Tuning a minibinder against a DUF1540 domain-containing protein

The target, a DUF1540 domain-containing protein from Actinomycetes: MQLPVISECAAESCAYNNDHTCHAVAITVGDLSDPVCETFMSADMEGGEPSVTGRVGACKMADCRHNTGLECHAPSITVGYERESVDCLTYAQA

The starting binder, 87 residues long: SKEDDIKVIVIRLKILIIEGKLNPGSQKIIVLNFKKQLKKLKKVLPKDKTIQKLVKKFNSIDDDDFDEKVVVINLIIEQAEKVLASQ

The site is made of target loops. At the outset, the binder's first helix runs past target Leu70, Lys60, Ala58, Thr28 and Val25, while its second faces target Tyr16, Glu38, Met41 and Met45. The binder loop between them meets target Gly48. All structures and verdicts on binding here come from computation, not measurement. Each trial makes a swap in the parent sequence, meaning the best design so far, and is judged against it.

Trial 1. Q: What does N33Y do in the binder's second helix?
A: The modelled interaction gets weaker, so the swap is dropped. Binder Asn33 hydrogen-bonds to target Tyr16 and rests against target Met41. Tyrosine touches both and bonds to the backbone of target Thr39, but gives up the bond to Tyr16, which may be the more valuable one. Binder Ile29 also loses touch with target Gly47.

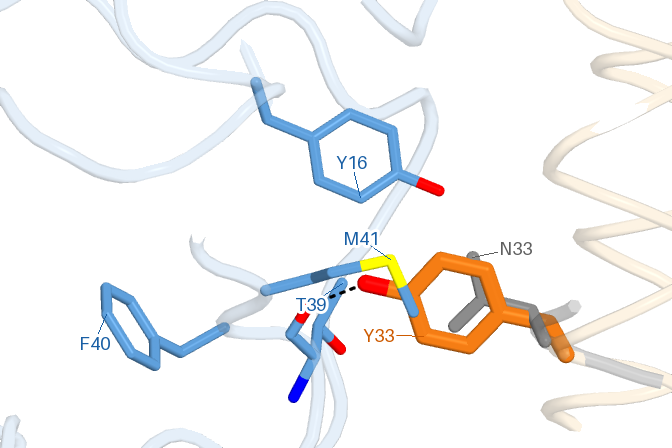
N33Y beside target Tyr16, Thr39, Phe40 and Met41, with the old side chain gray, the new one orange and target residues blue. These views use one predicted model apiece and draw its polar contacts as dashes; the text follows the consensus of the predictions, so the two can differ.

Trial 2. Q: How does S26Q, earlier in the same helix, fare?
A: The predicted effect is negative, and the parent sequence stands. Binder Ser26 only grazes target Glu46, Gly47 and Gly48, whereas glutamine lies against Gly47 and hydrogen-bonds to the backbone of Glu46 and Gly47. These added contacts do not explain the setback.

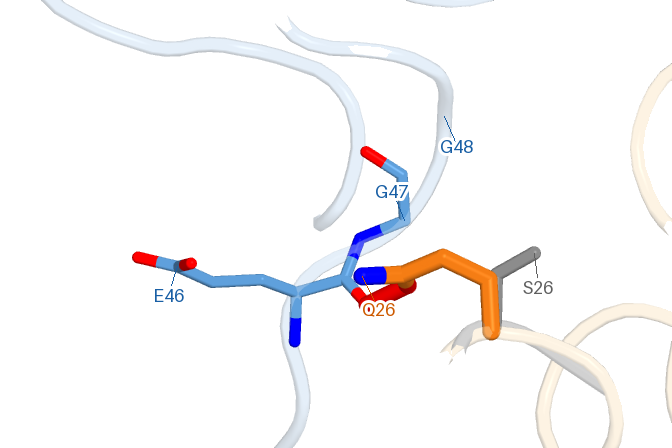
S26Q with target Glu46, Gly47 and Gly48.

Trial 3. Q: What happens with N33Q?
A: The modelled interaction gets stronger, and the swap is carried forward. Glutamine keeps asparagine's hydrogen bond to target Tyr16 and its contact with target Met41, and adds a bond to the backbone of target Thr39. The extra methylene probably lets the amide reach both partners, where tyrosine bonds only to Thr39.

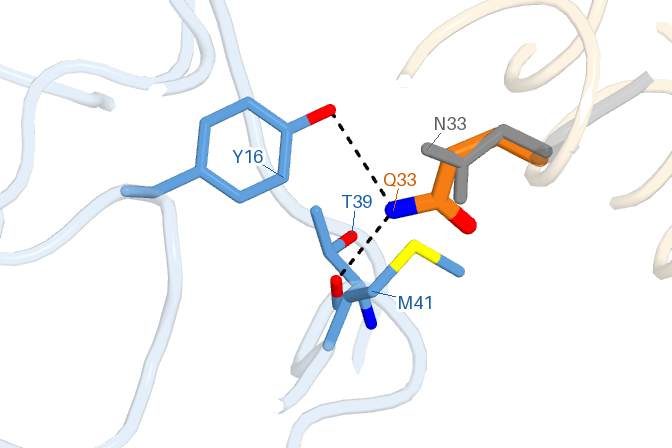
N33Q with target Tyr16, Thr39 and Met41.

Trial 4. Q: What comes of K28T in the second helix?
A: It is predicted to be harmless but no real gain, and is not kept. Binder Lys28 merely brushes target Met45. Threonine settles against it, and binder Asn23 picks up contact with target Glu49, but these small additions seem to count for little.

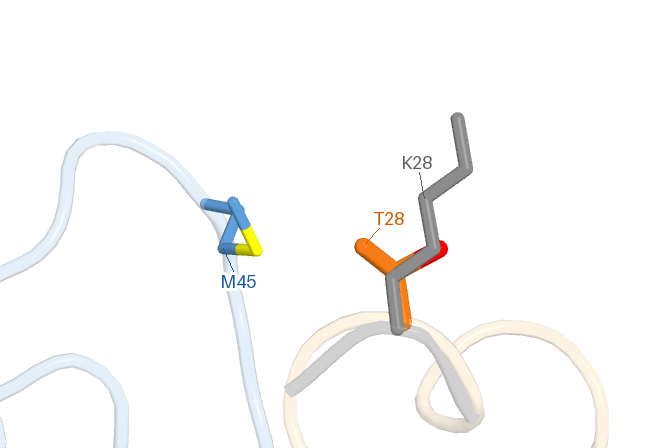
K28T with target Met45.

Trial 5. Q: How does E19N, in the first helix, compare with the parent sequence?
A: It is predicted to be severely damaging and is discarded. Binder Glu19 hydrogen-bonds to target Tyr16 and the backbone of target Val25, while nestling against both residues and target Gly48. The shorter, neutral asparagine retains only contact with Val25. Binder Ile15 leaves target Val25 and binder Leu32 leaves target Met41. A new salt bridge from binder Arg12 to target Glu38 evidently cannot compensate.

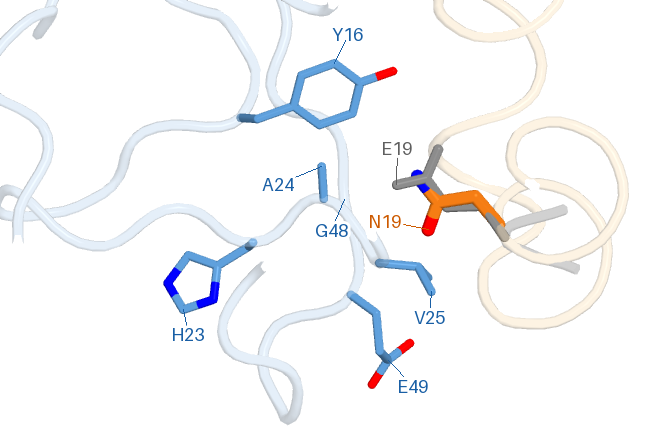
E19N with target Tyr16, His23, Ala24, Val25, Gly48 and Glu49.

Trial 6. Q: What is the effect of Q33I?
A: The swap is computed to be unfavorable, so binder Gln33 stays. Isoleucine lies against target Tyr16 and Met41, but its hydrocarbon side chain cannot reproduce the hydrogen bonds to target Tyr16 and Thr39. Binder Lys36 also loses its bond to the backbone of target Glu38. As with tyrosine, touching Tyr16 seems a poor substitute for bonding to it.

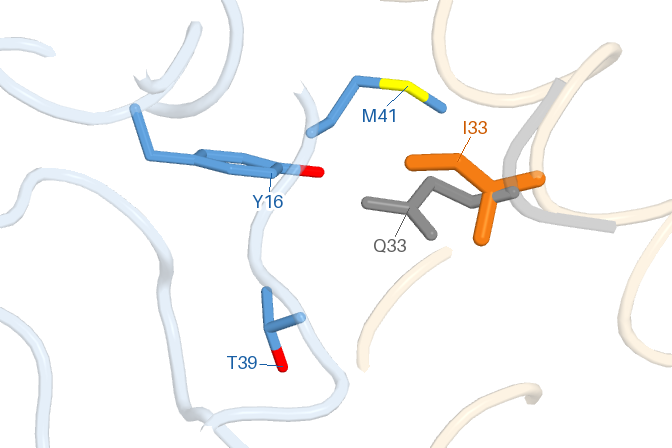
Q33I with target Tyr16, Thr39 and Met41.

Trial 7. Q: Midway along the first helix, what does R12Q do?
A: The predicted effect is positive, and R12Q joins N33Q in the parent sequence. Binder Arg12 hydrogen-bonds to the backbone of target Ala26 and leans on target Thr28 and Thr39. Glutamine stays against Thr28 and trades the Ala26 bond for one to Thr39, while binder Asn23 gains contact with target Glu49. A compact, neutral amide may suit these threonines better than a long, charged side chain.

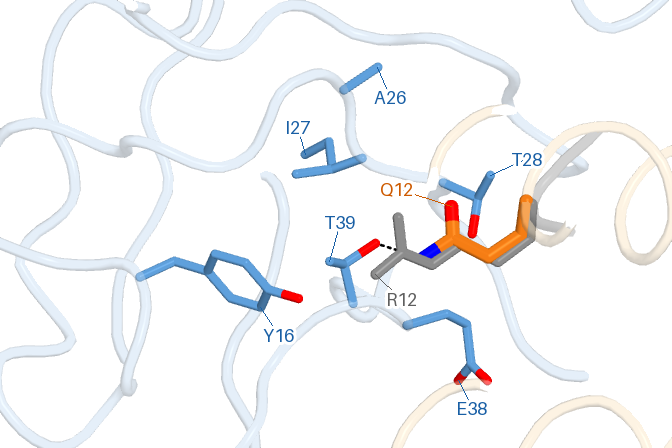
R12Q with target Tyr16, Ala26, Ile27, Thr28, Glu38 and Thr39.

Trial 8. Q: How does L22P, at the end of the first helix, turn out?
A: It is predicted to be harmful and is set aside. Binder Leu22 only skims target Val25 and Glu49, and proline makes no lasting contact. Binder Asn23 shifts its hydrogen bond from the backbone of target Gly48 to target Glu49, binder Ser26 bonds to Gly48 instead, and binder Gln33 loses its bond to target Tyr16. Proline's constrained backbone may disturb the turn that positions these residues.

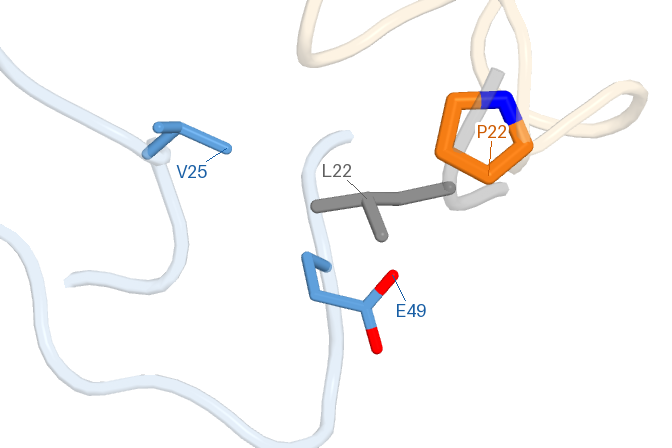
L22P with target Val25 and Glu49.

Trial 9. Q: What follows from I11M in the first helix?
A: The modelled interaction weakens, and the swap is not adopted. Binder Ile11 sits on target Ala58, and methionine extends that contact to target Gly57. However, neighboring binder Gln12 loses its hydrogen bond to target Thr39, which may outweigh the extra reach.

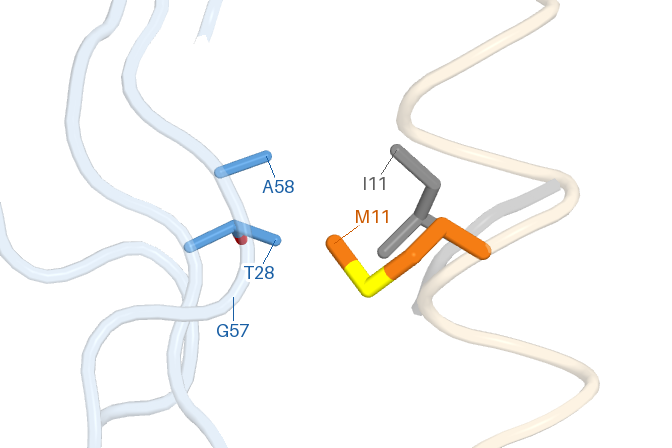
I11M with target Thr28, Gly57 and Ala58.

Trial 10. Q: What does S26A do?
A: The swap is predicted to be tolerated, with no clear benefit, so serine remains. In this parent sequence binder Ser26 rests on target Gly47, and alanine does too, although binder Glu19 fits less closely against target Tyr16. Given the glutamine result, small size may matter more here than the hydroxyl.

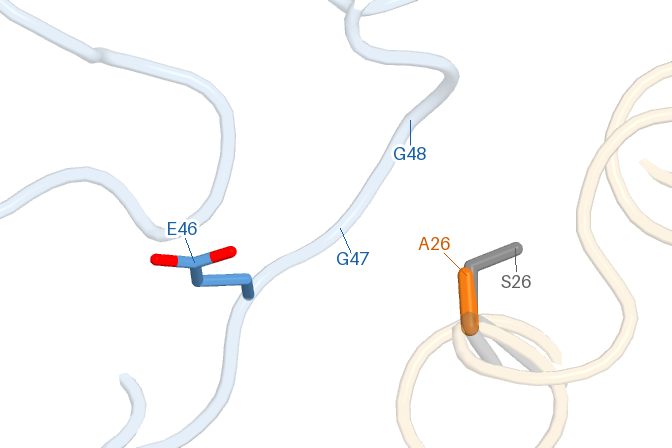
S26A with target Glu46, Gly47 and Gly48.

Trial 11. Q: How does E19N fare now that the parent sequence carries R12Q?
A: The predicted effect is again strongly negative, and binder Glu19 stays. This time asparagine touches target Val25 and Gly48 and hydrogen-bonds to the Gly48 backbone. That apparently cannot replace glutamate's bonds to target Tyr16 and the Val25 backbone.

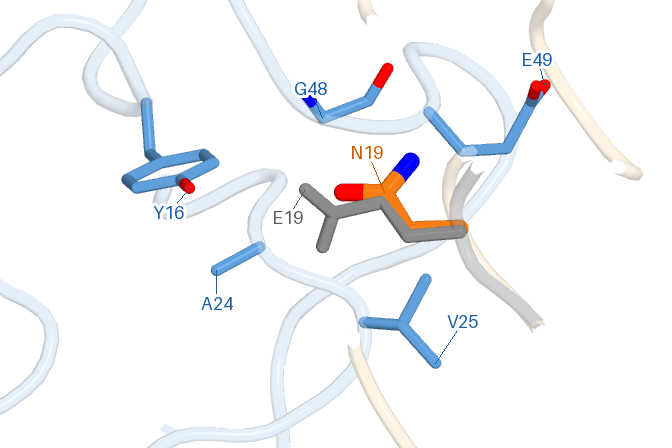
E19N with target Tyr16, Ala24, Val25, Gly48 and Glu49.

Trial 12. Q: What about E19Q, which keeps the length and removes the charge?
A: The modelled interaction gets much weaker, and the swap is rejected. Glutamine still touches target Tyr16 and Val25 and bonds to the Val25 backbone, but loses the hydrogen bond to Tyr16 and the contact with target Gly48. Binder Ile15 also leaves Val25. Length alone seems insufficient, perhaps because a carboxylate accepts a hydrogen bond from tyrosine more strongly than an amide does.

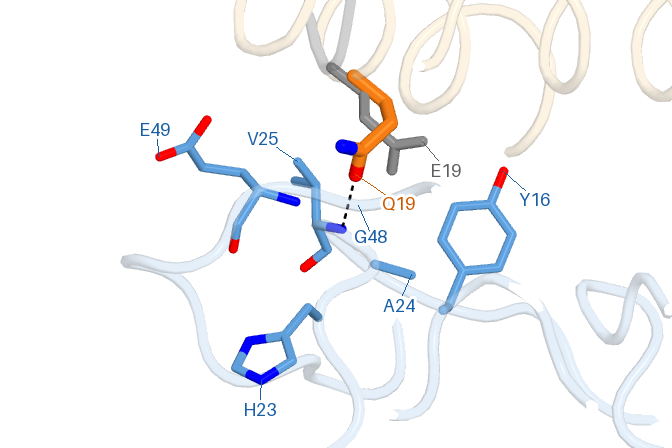
E19Q with target Tyr16, His23, Ala24, Val25, Gly48 and Glu49.

Trial 13. Q: What is the result of K40M, late in the second helix?
A: The computed effect is neutral, and the parent sequence is unchanged. Binder Lys40 forms a salt bridge with target Glu38, which methionine can only lean against. Binder Lys36 takes over the salt bridge, which may explain why little changes.

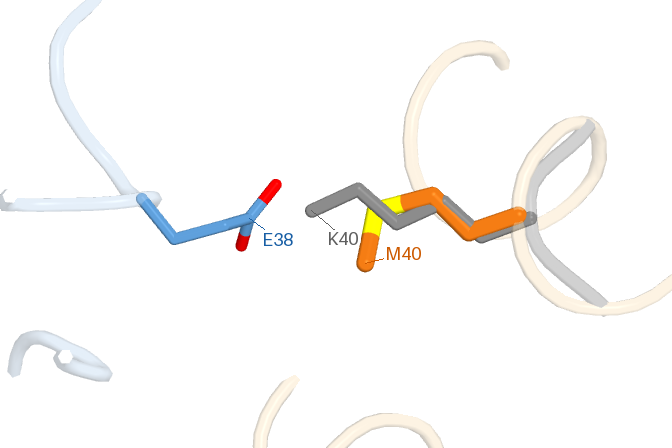
K40M with target Glu38.

Trial 14. Q: In the loop between the first two helices, what does N23K do?
A: It is computed to be highly unfavorable and is dropped. Binder Asn23 hydrogen-bonds to the backbone of target Gly48 and touches target Glu49. With lysine both contacts vanish and the binder sits differently, placing the new positive charge near target Arg55. Binder Asp4 leaves target Leu70, and binder Val8 and Gln12 leave target Thr28. The lost loop anchor and charge repulsion may both contribute.

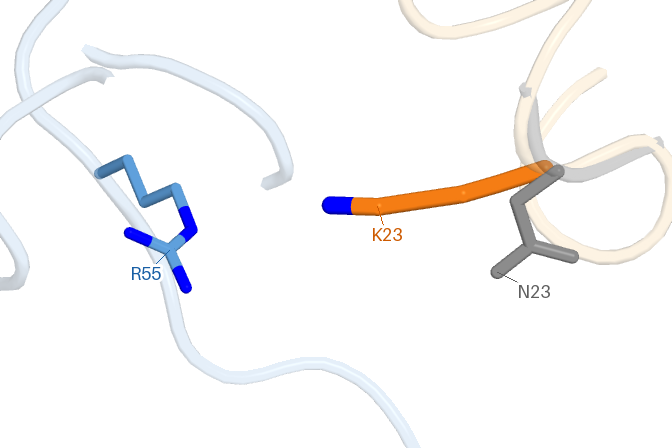
N23K with target Arg55, the old binder overlaid on the new pose.

Trial 15. Q: How does an aromatic swap, E19F, work out?
A: The modelled interaction becomes far weaker, so it is not kept. Phenylalanine can make neither of binder Glu19's hydrogen bonds. The binder moves, and the ring lies against target Met1, Leu3, Val25 and Ala26, away from target Tyr16. Binder Gln12 finds new bonds to target Thr28 and the Ala58 backbone, but these apparently fall well short of making up the loss.

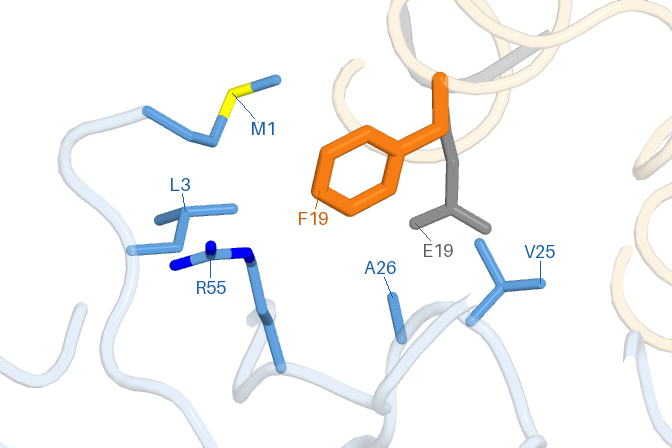
E19F with target Met1, Leu3, Val25, Ala26 and Arg55, the old binder overlaid on the new pose.

Trial 16. Q: What about E19D, which keeps the charge and shortens the side chain?
A: This swap is predicted to be very harmful, and glutamate is retained. Aspartate touches only target Val25, with no hydrogen bond to its backbone or to target Tyr16. Together with the asparagine, glutamine and phenylalanine results, this suggests that binder position 19 needs both the carboxylate and glutamate's reach.

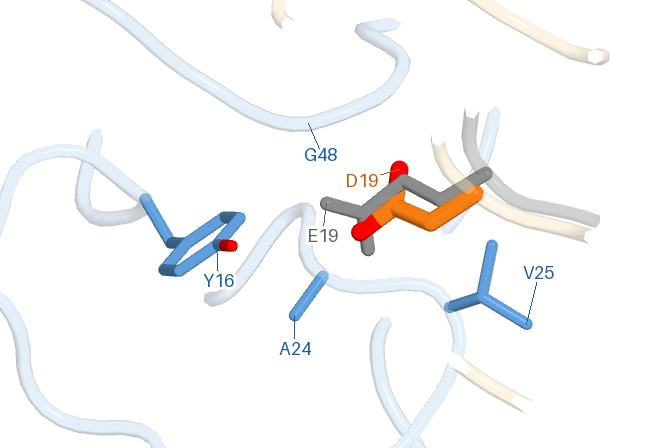
E19D with target Tyr16, Ala24, Val25 and Gly48.

Trial 17. Q: Near the start of the first helix, what does D4E do?
A: The modelled interaction holds about steady, and the swap is not carried forward. Binder Asp4 and its glutamate replacement both rest on target Leu70, so this edge of the interface seems to accept either length.

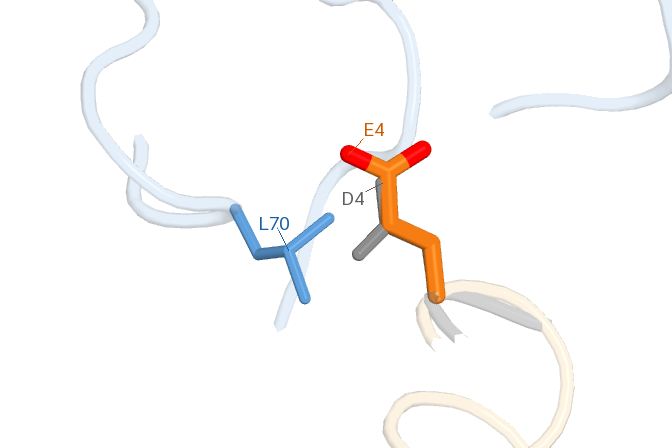
D4E with target Leu70.

Trial 18. Q: What happens with I29F in the second helix?
A: It is predicted to be advantageous and enters the parent sequence. Binder Ile29 touches target Ala15, Tyr16, Met45 and Gly47. Phenylalanine keeps these and also reaches target Met41 and Ala43, probably filling this largely nonpolar patch more fully. Binder Leu32 gains contact with target Met45 and binder Gln12 adds a hydrogen bond to target Thr28, while binder Ser26 comes off Gly47.

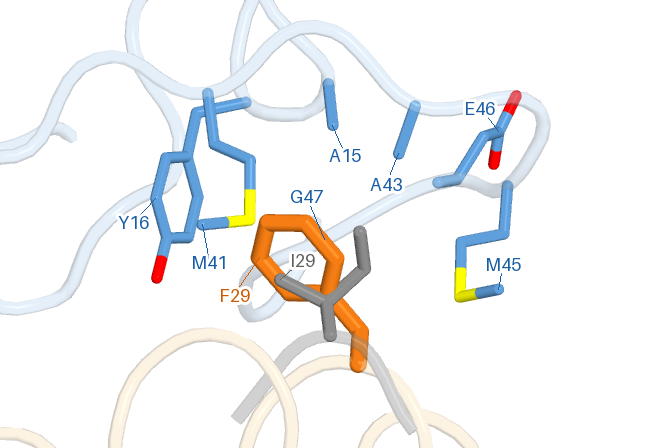
I29F with target Ala15, Tyr16, Met41, Ala43, Met45, Glu46 and Gly47.

Trial 19. Q: What does Q79R do in the fourth helix?
A: Predicted binding is essentially unchanged, and the swap is left out. Neither glutamine nor arginine at binder position 79 makes a lasting contact with the target, which is consistent with that result.

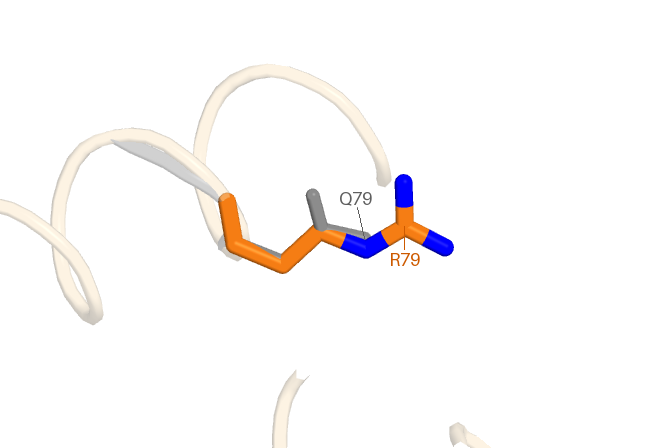
Q79R, with no target residue near enough to draw.

The best design overall carries R12Q+I29F+N33Q. Its predicted interaction is far stronger than that of the starting binder, and its interface is modelled with confidence.

The final sequence: SKEDDIKVIVIQLKILIIEGKLNPGSQKFIVLQFKKQLKKLKKVLPKDKTIQKLVKKFNSIDDDDFDEKVVVINLIIEQAEKVLASQ

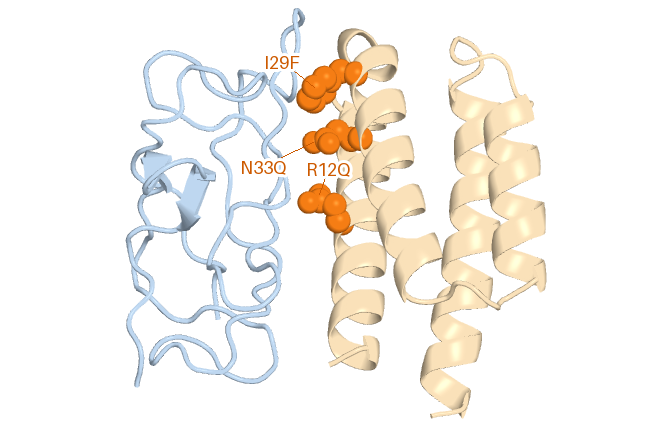
The whole final complex, with the target pale blue, the binder pale orange and side chains that differ from the start as orange spheres.

For this target, the predictions favor a polar network around target Tyr16. Binder position 19 needs glutamate, bonding to Tyr16 and the backbone of target Val25, and position 33 does best with glutamine, linking Tyr16 to the backbone of target Thr39. They also favor glutamine at binder position 12, between target Thr28 and Thr39, asparagine at 23, against the target Gly48 backbone, and phenylalanine at 29, on the patch around target Met41 and Met45. Binder Val8, Ile11 and Ile15 supply nonpolar contact along the first helix, and binder Asp5 pairs with target Lys60, though of these only Ile11 is tested. Binder positions 4, 28, 40 and 79 tolerate the swaps tried, and position 26 appears best kept small.

The predictions argue most strongly against shortening, neutralizing or enlarging binder Glu19 and against lysine at 23. They also disfavor proline at 22, methionine at 11, and side chains at 33 that touch target Tyr16 without hydrogen-bonding to it.